# Fitting a minibinder to a DUF3019 protein

The starting design is a helical, 82-residue minibinder. It lies across strands and loops of its target, a DUF3019 domain-containing protein from unclassified Psychrosphaera.

Target: MNRFALIVFLTCFVVNAYGVEKPNVLAISPEMCVTHIGKEHCQLEFNIKVEFQDVTDFCIVIDDPHFVDCFVQTDKLLKRYSLPLTESTYLQIKDKNDELLAAQLLSVAKIKAKKTRPRRNLGWVLF

Starting binder: DEEEEELQILLKALQQAAESSMSQEQVEFILDNYFYGYLGSFKREEREEMIRLIEEILRYKEEQGASEEAISYLREVLRELQ

A model of the two together, with the target as the first chain:
């Protein structure tokens, strides 16, 4: 009797560890976009993969630009987004209580890059 | 070194392009600026890595049914490296 009660008690402790449902996978690709220093926006097109051990209610949240996309009873998500970024910002996975479960930096890199590959030489060749 | 920082940014972005569904506009921006902006500093090993990455981007774009213009751009870049 006491040995079986101890086994049940240990199982209950393991169940209590399920109170925080962090994703097993958060993968974003690409996680950066590159633009010229003078350009206002960098349009980032990316795929996001989110996986949990069990079905979870969660939202994908970005503060600037403002973006929210919420999912219910979902354990595997693969989705594509296109967002105009002005600066590097965090993509956040939040639960139904607005608690942060995971985050990934989305980067905007600005370069001066004044020397570009010539694509057409019609204007260059003739004059 | 500001030029070295820009090279590392462009290299990182090129590596992501080889691994993902990066937009053709971004791929062309990266390659136009990376290749011609910094061409004189390429070592043989760097050129070989660029060729490998661009071949992976080309394969990915072909599998996704990218336009003839996008495919032609990538093949032209490869010709210029070889």
């Amino acid at each position: 009797m006491n040995r079986f009660a101890l086994i049940v008690f240990l199982t209950c402790f393991v169940v209590n560890a399920y109170g925080v449902e962090k994703p097993n996978v958060l993968a974003i690709s690409p996680e950066m976009c590159v633009t010229h220093i003078g350009k206002e926006h960098c349009q980032l097109e990316f795929n996001i993969k989110v996986e949990f051990q069990d079905v979870t209610d969660f939202c994908i949240v970005i503060d600037d630009p403002h973006f929210v996309d919420c999912f219910v009873q979902t354990d595997k998500l693969l989705k594509r987004y296109s967002l105009p970024l002005t600066e590097s910002t965090y993509l956040q996975i939040k639960d139904k209580n607005d608690e942060l479960l995971a985050a990934q930096l989305l980067s905007v890199a600005k370069i001066k890059a004044k020397k570009t590959r010539p694509r057409r030489n019609l204007g260059w060749v003739l004059f | 070194d500001e030029e070295e920082e820009e090279l590392q940014i462009l290299l990182k972005a090129l590596q992501q392009a080889a691994e993902s569904s990066m937009s053709q506009e971004q791929v062309e921006f990266i390659l136009d600026n990376y290749f011609y902006g910094y061409l004189g500093s390429f070592k043989r090993e760097e050129r070989e890595e660029m060729i490998r990455l661009i071949e992976e981007i080309l394969r990915y774009k072909e599998e996704q049914g990218a336009s003839e213009e996008a495919i032609s751009y990538l093949r032209e870049v490869l010709r210029e490296l070889q």

Helix 1 rests on target M32, V34 and I111, the following loop meets target R80, and helix 2 runs toward the target's basic stretch, K112–R120. All structures and binding effects here are computed, not measured. Each mutant is made from the template, the best design so far, and changes always refer to binder residues.

## Around the basic stretch

Is binding impaired by E2→M and Y73→F? E2 forms a salt bridge with target K112, and Y73 leans on target R119.

Prediction: Yes, impaired. M2 finds no steady partner, F73 moves to target R120, and binder E6 and N33 leave target I111. The end of helix 1 may be loosening.

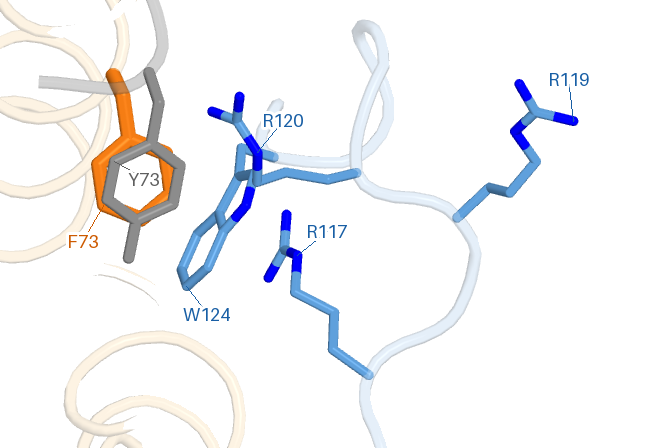
Y73→F near target R117, R119, R120 and W124, with the old side chain gray, the new one orange and target residues blue. Dashes in these pictures mark polar contacts in a single prediction; the text follows the consensus of the predictions, so the two can differ.

How do E28→Q and G37→A affect complex formation? E28 pairs with target R119, while G37 grazes target K115.

Prediction: Complex formation is disfavoured. Q28 loses the pairing, the binder shifts, and its A13 comes off target M32. Either change could be responsible.

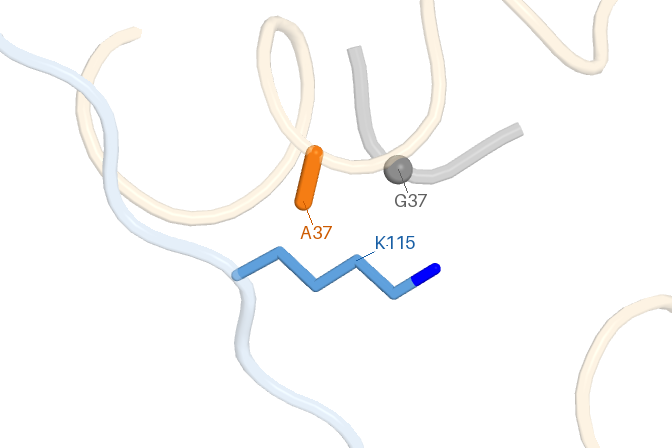
G37→A beside target K115.

What do Y36→E, V77→T and E80→N do to binding? Y36 covers target T116–P118, V77 brushes target R117, and E80 bridges to that arginine.

Prediction: Little. E36 settles against target K114, while T77 and N80 make no lasting contact. The original contacts seem dispensable or compensated. The template stays.

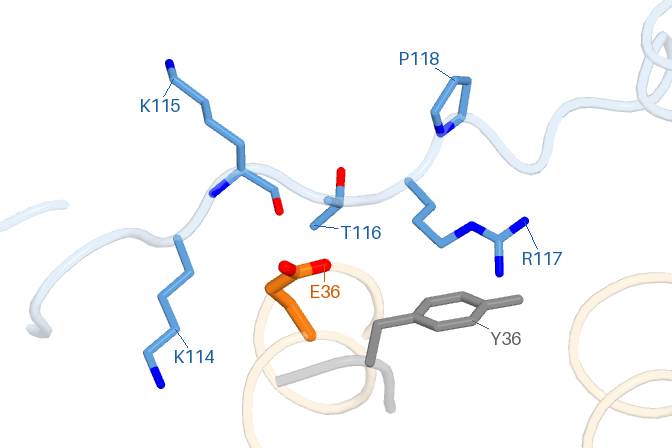
Y36→E beside target K114–P118.

Rate E2→A, A13→K and G37→A: helps, hurts or neutral? The original residues meet target K112, M32 and, faintly, K115.

Prediction: Hurts badly. No reliable pose emerges. A long, charged lysine may not fit where alanine meets methionine, though it is not tested alone.

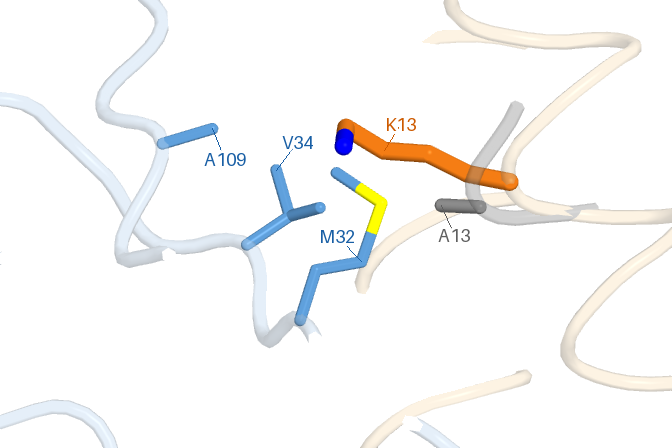
A13→K overlaid on the earlier pose, near target M32, V34 and A109.

## The connecting loop and its flanking helices

What is the expected outcome of K12→L and S21→D? K12 lies against target M32, and S21 hydrogen-bonds to target N47 and R80.

Prediction: Probably improved binding, making this mutant the template. L12 keeps the methionine contact, and D21 adds a salt bridge to target R80. Both matches plausibly help, even as binder E28 and D32 lose their bridges to target R119.

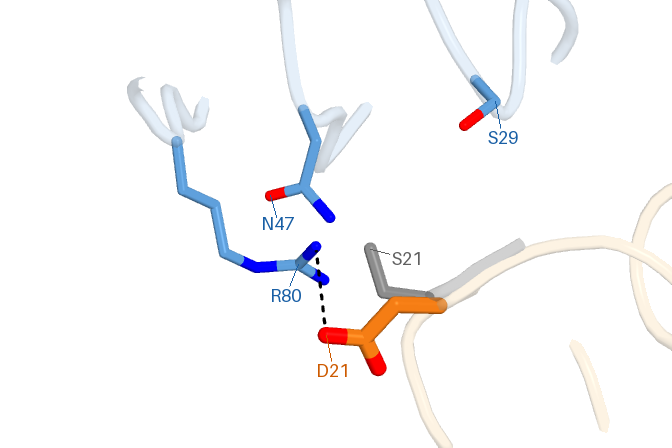
S21→D near target S29, N47 and R80.

Do Y36→D and A66→G impair binding? Y36 now touches and hydrogen-bonds to target T116, while A66 has no steady target contact.

Prediction: Yes. D36 keeps a hydrogen bond and gains a bridge to target R117, so contacts do not explain the decline. Aspartate's weak helix propensity or glycine's flexibility might.

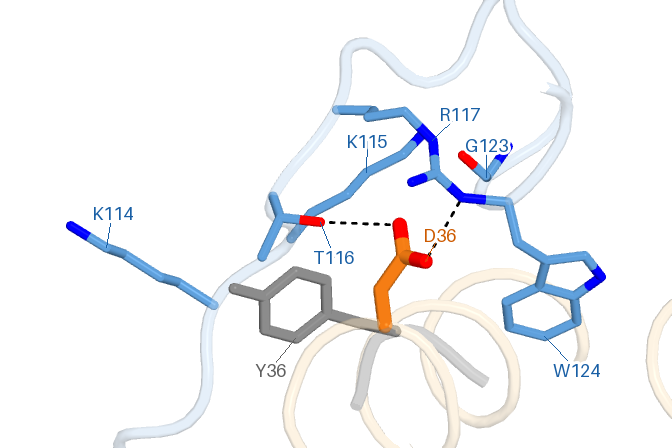
Y36→D near target K114–R117 and W124.

Predict complex formation with L10→S, M22→E and Q26→W. L10 contacts target I111 and M22 target P30, while Q26 touches target C33 and hydrogen-bonds to the V34 backbone.

Prediction: Strongly disfavoured, with no convincing placement. Two hydrophobic side chains turn polar and a bulky ring replaces an amide, any of which could disrupt the fit.

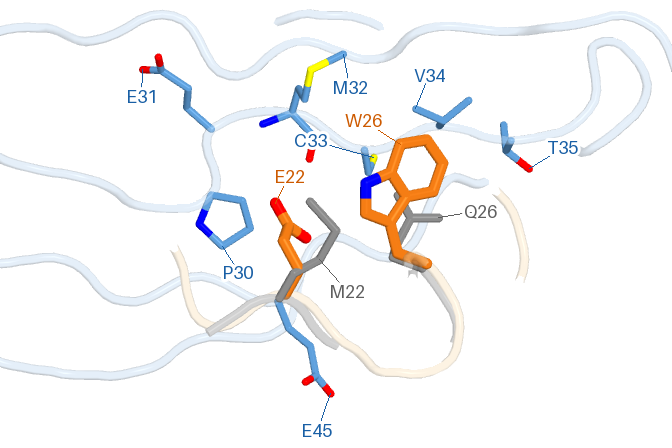
Q26→W and M22→E overlaid on the earlier pose, near target P30–T35 and E45.

What verdict describes binding after D21→R and Y73→F? D21 pairs with target R80, and Y73 now rests on target R120.

Prediction: Decline, and a steep one. R21 retains only the backbone hydrogen bond, and F73 disengages. Placing one arginine beside another probably trades attraction for repulsion.

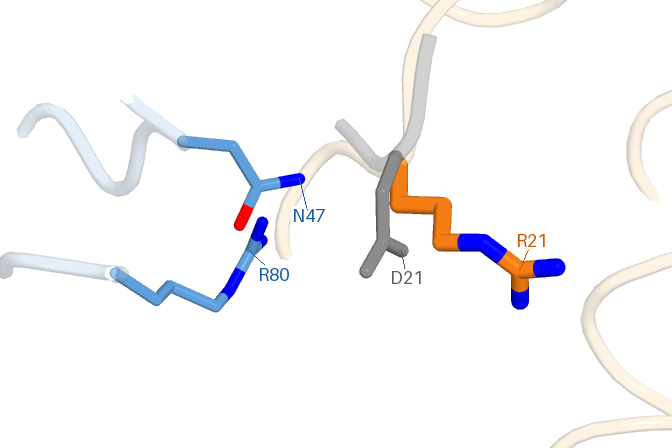
D21→R near target N47 and R80.

Are E6→S and N33→Q helpful, harmful or neutral? Both residues contact target I111, and E6 also touches target K112 and hydrogen-bonds to its backbone.

Prediction: Helpful, and both enter the template. S6 keeps the backbone bond, and the longer Q33 reaches the backbone of target K114. The pose shifts, bringing binder I9 onto target I111 and letting the backbone at binder 35 and 36 bond to target R117. This reseating may explain the gain.

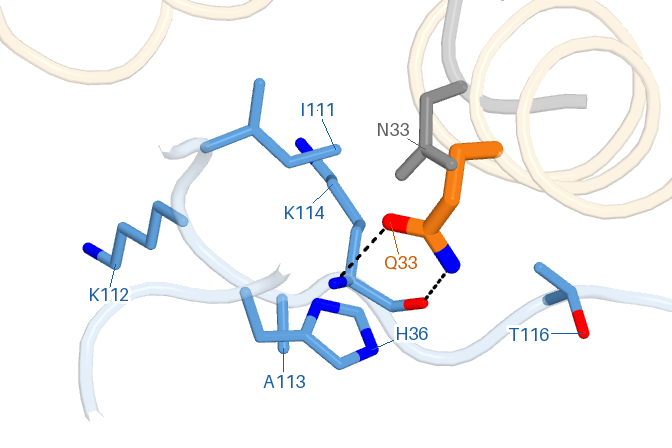
N33→Q near target H36, I111–K114 and T116.

What should be expected from D21→G and G40→D? D21 bridges to target R80, whereas G40 has no regular partner.

Prediction: Probably much weaker binding. G21 keeps the backbone bond but cannot form the bridge, D40 gains nothing, and binder Q33 leaves target K114. Losing the loop's charge is a likely contributor.

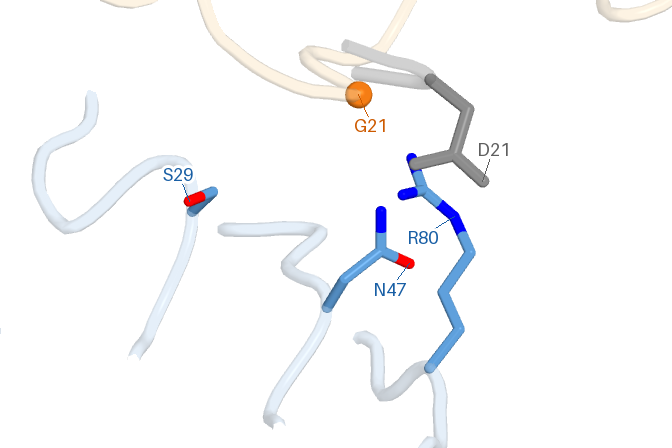
D21→G near target S29, N47 and R80.

Is binding compromised by I9→Y, Q16→V and Q33→L? I9 nestles among target V34, A109 and I111. Q16 and Q33 hydrogen-bond to the backbone of target E31 and K114, respectively.

Prediction: Yes, severely, and the model cannot place the binder with confidence. Valine and leucine side chains cannot make those bonds, and tyrosine may crowd the hydrophobic patch.

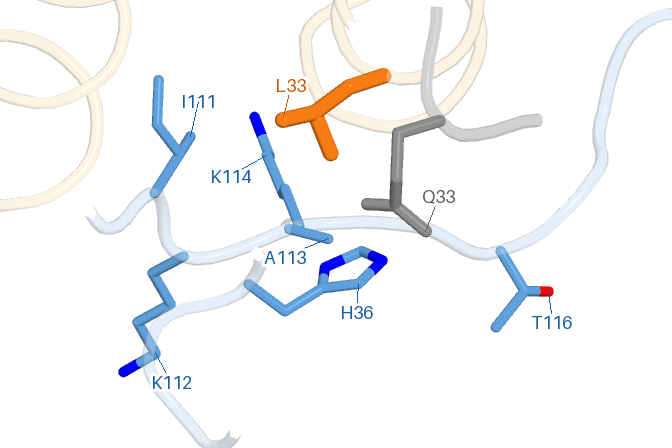
Q33→L near target H36, I111–K114 and T116.

## Along helix 2

How does complex formation respond to E3→M, F35→S and E76→D? E3 pairs with target K114. F35 touches target L122 and bonds through its backbone to target R117, while E76 skims target R119 and R120.

Prediction: It is disfavoured. M3 and D76 make only glancing contact, S35 makes no steady one, and the pose moves. Backbone bonds from binder Q33 and Y36 also vanish, suggesting that helix 2 sits less well.

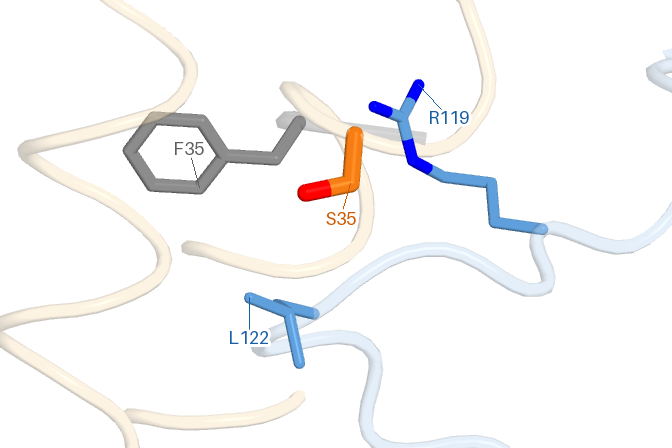
F35→S near target R119 and L122.

Sum up S6→E, D21→S and Q33→N. The present residues bond to target K112, R80 and K114, respectively.

Prediction: Decline, by a wide margin. These changes restore starting residues, removing the bridge to target R80 and the backbone bonds to target K114 and R117. With L12 still present, the earlier gains appear to depend on some of these three positions.

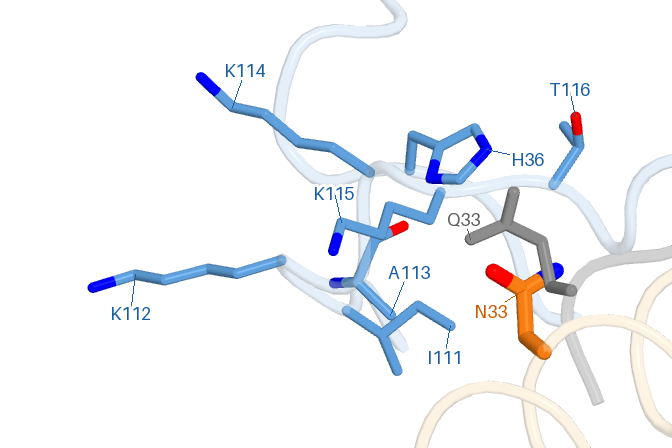
Q33→N near target H36 and I111–T116.

Do F35→R, Y36→F and G40→W help, hurt or make no difference? F35 touches target L122, and Y36 lies along target T116, R117 and R119. Both hydrogen-bond to that stretch, while G40 is unengaged.

Prediction: They help, and the mutant becomes the template. F36 rests on target R119, the backbones of binder F36 and G37 bond to target T116, and binder S41 bonds to target K114. R35 has no steady partner and W40 only brushes target R117, so the benefit may come from rearranged hydrogen bonds. No single change can take the credit.

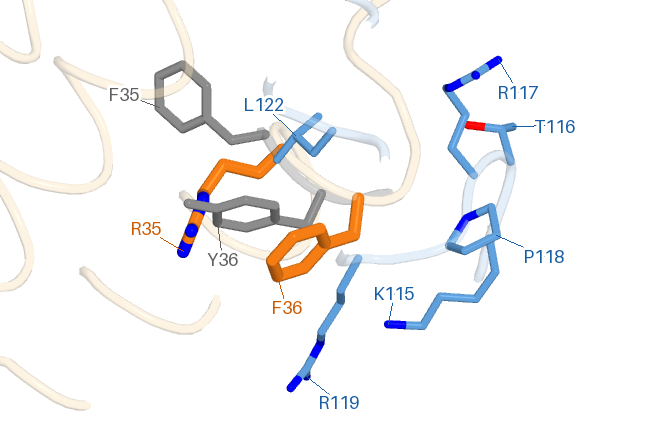
Y36→F and F35→R near target K115–R119 and L122.

What binding outcome is expected of A13→G and F36→D? A13 sits on target M32, and F36 meets target T116 and R119.

Prediction: Probably diminished binding. G13 nearly loses contact, D36 turns to target K115, and the shifted binder loses hydrogen bonds to target K112, K114 and T116. Both new residues offer less surface and favour helices less, which may explain this.

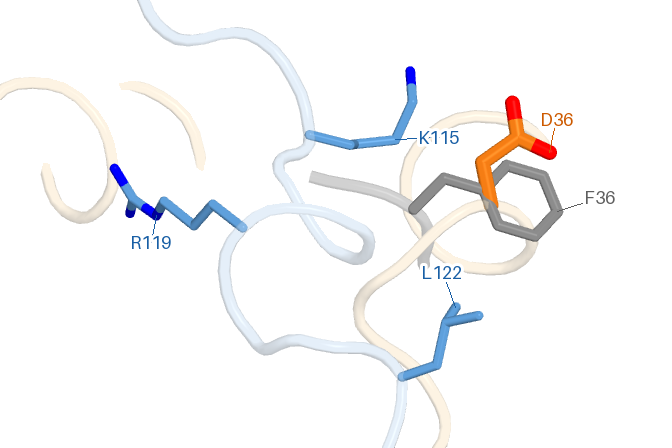
F36→D near target K115, R119 and L122.

Is binding weakened by E2→A, F29→L and R35→E? E2 touches target K112, F29 spans target V34, T35 and H36, and R35 has no stable contact.

Prediction: Yes, greatly, leaving no dependable pose. Leucine may cover the strand less fully than phenylalanine, though the other changes could contribute.

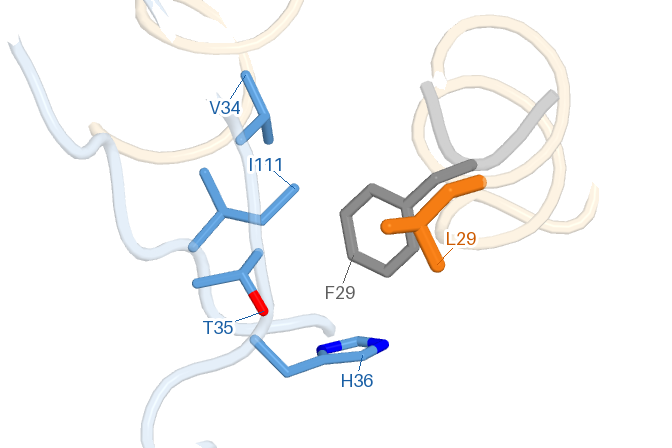
F29→L near target V34–H36 and I111.

## What the target wants

The best design carries E6→S, K12→L, S21→D, N33→Q, F35→R, Y36→F and G40→W. It is predicted to bind far better than the start, with a confidently modelled interface.

Final binder: DEEEESLQILLLALQQAAESDMSQEQVEFILDQYRFGYLWSFKREEREEMIRLIEEILRYKEEQGASEEAISYLREVLRELQ

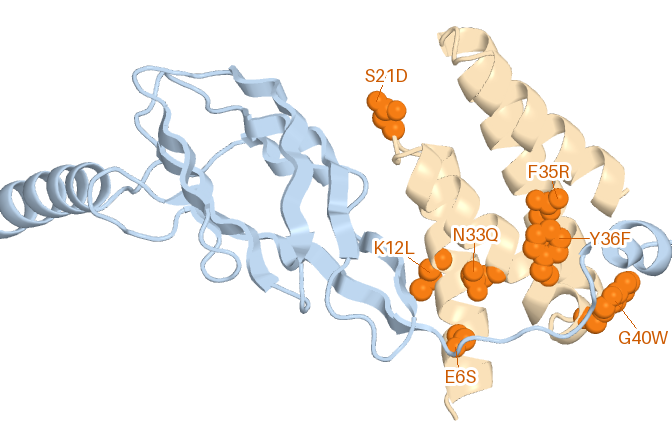
The final complex, with the target pale blue, the binder pale orange and side chains that differ from the start as orange spheres.

The predictions favour a hydrophobic centre: binder I9, L10, a small A13, M22 and an aromatic F29 covering target P30, M32, V34 and I111. Around it, they favour polar side chains that reach the target's backbone, namely S6, Q16 and Q26, with Q33 against target H36 and I111. Aspartate at binder 21, facing target R80, is the best-supported charge match, since every mutant that replaces it fares far worse.

Along the basic stretch, the favoured design keeps E2 and E3 near target lysines and uses F36, G37, Y38 and S41 for hydrogen bonds, mostly involving backbone. Extra acidity is no sure gain there, as both mutants with aspartate at 36 decline. Because the changes come in groups, these preferences remain inferences. The predictions argue against removing the charge at 21, crowding positions 9, 13 or 26, and stripping hydrophobic surface from the centre.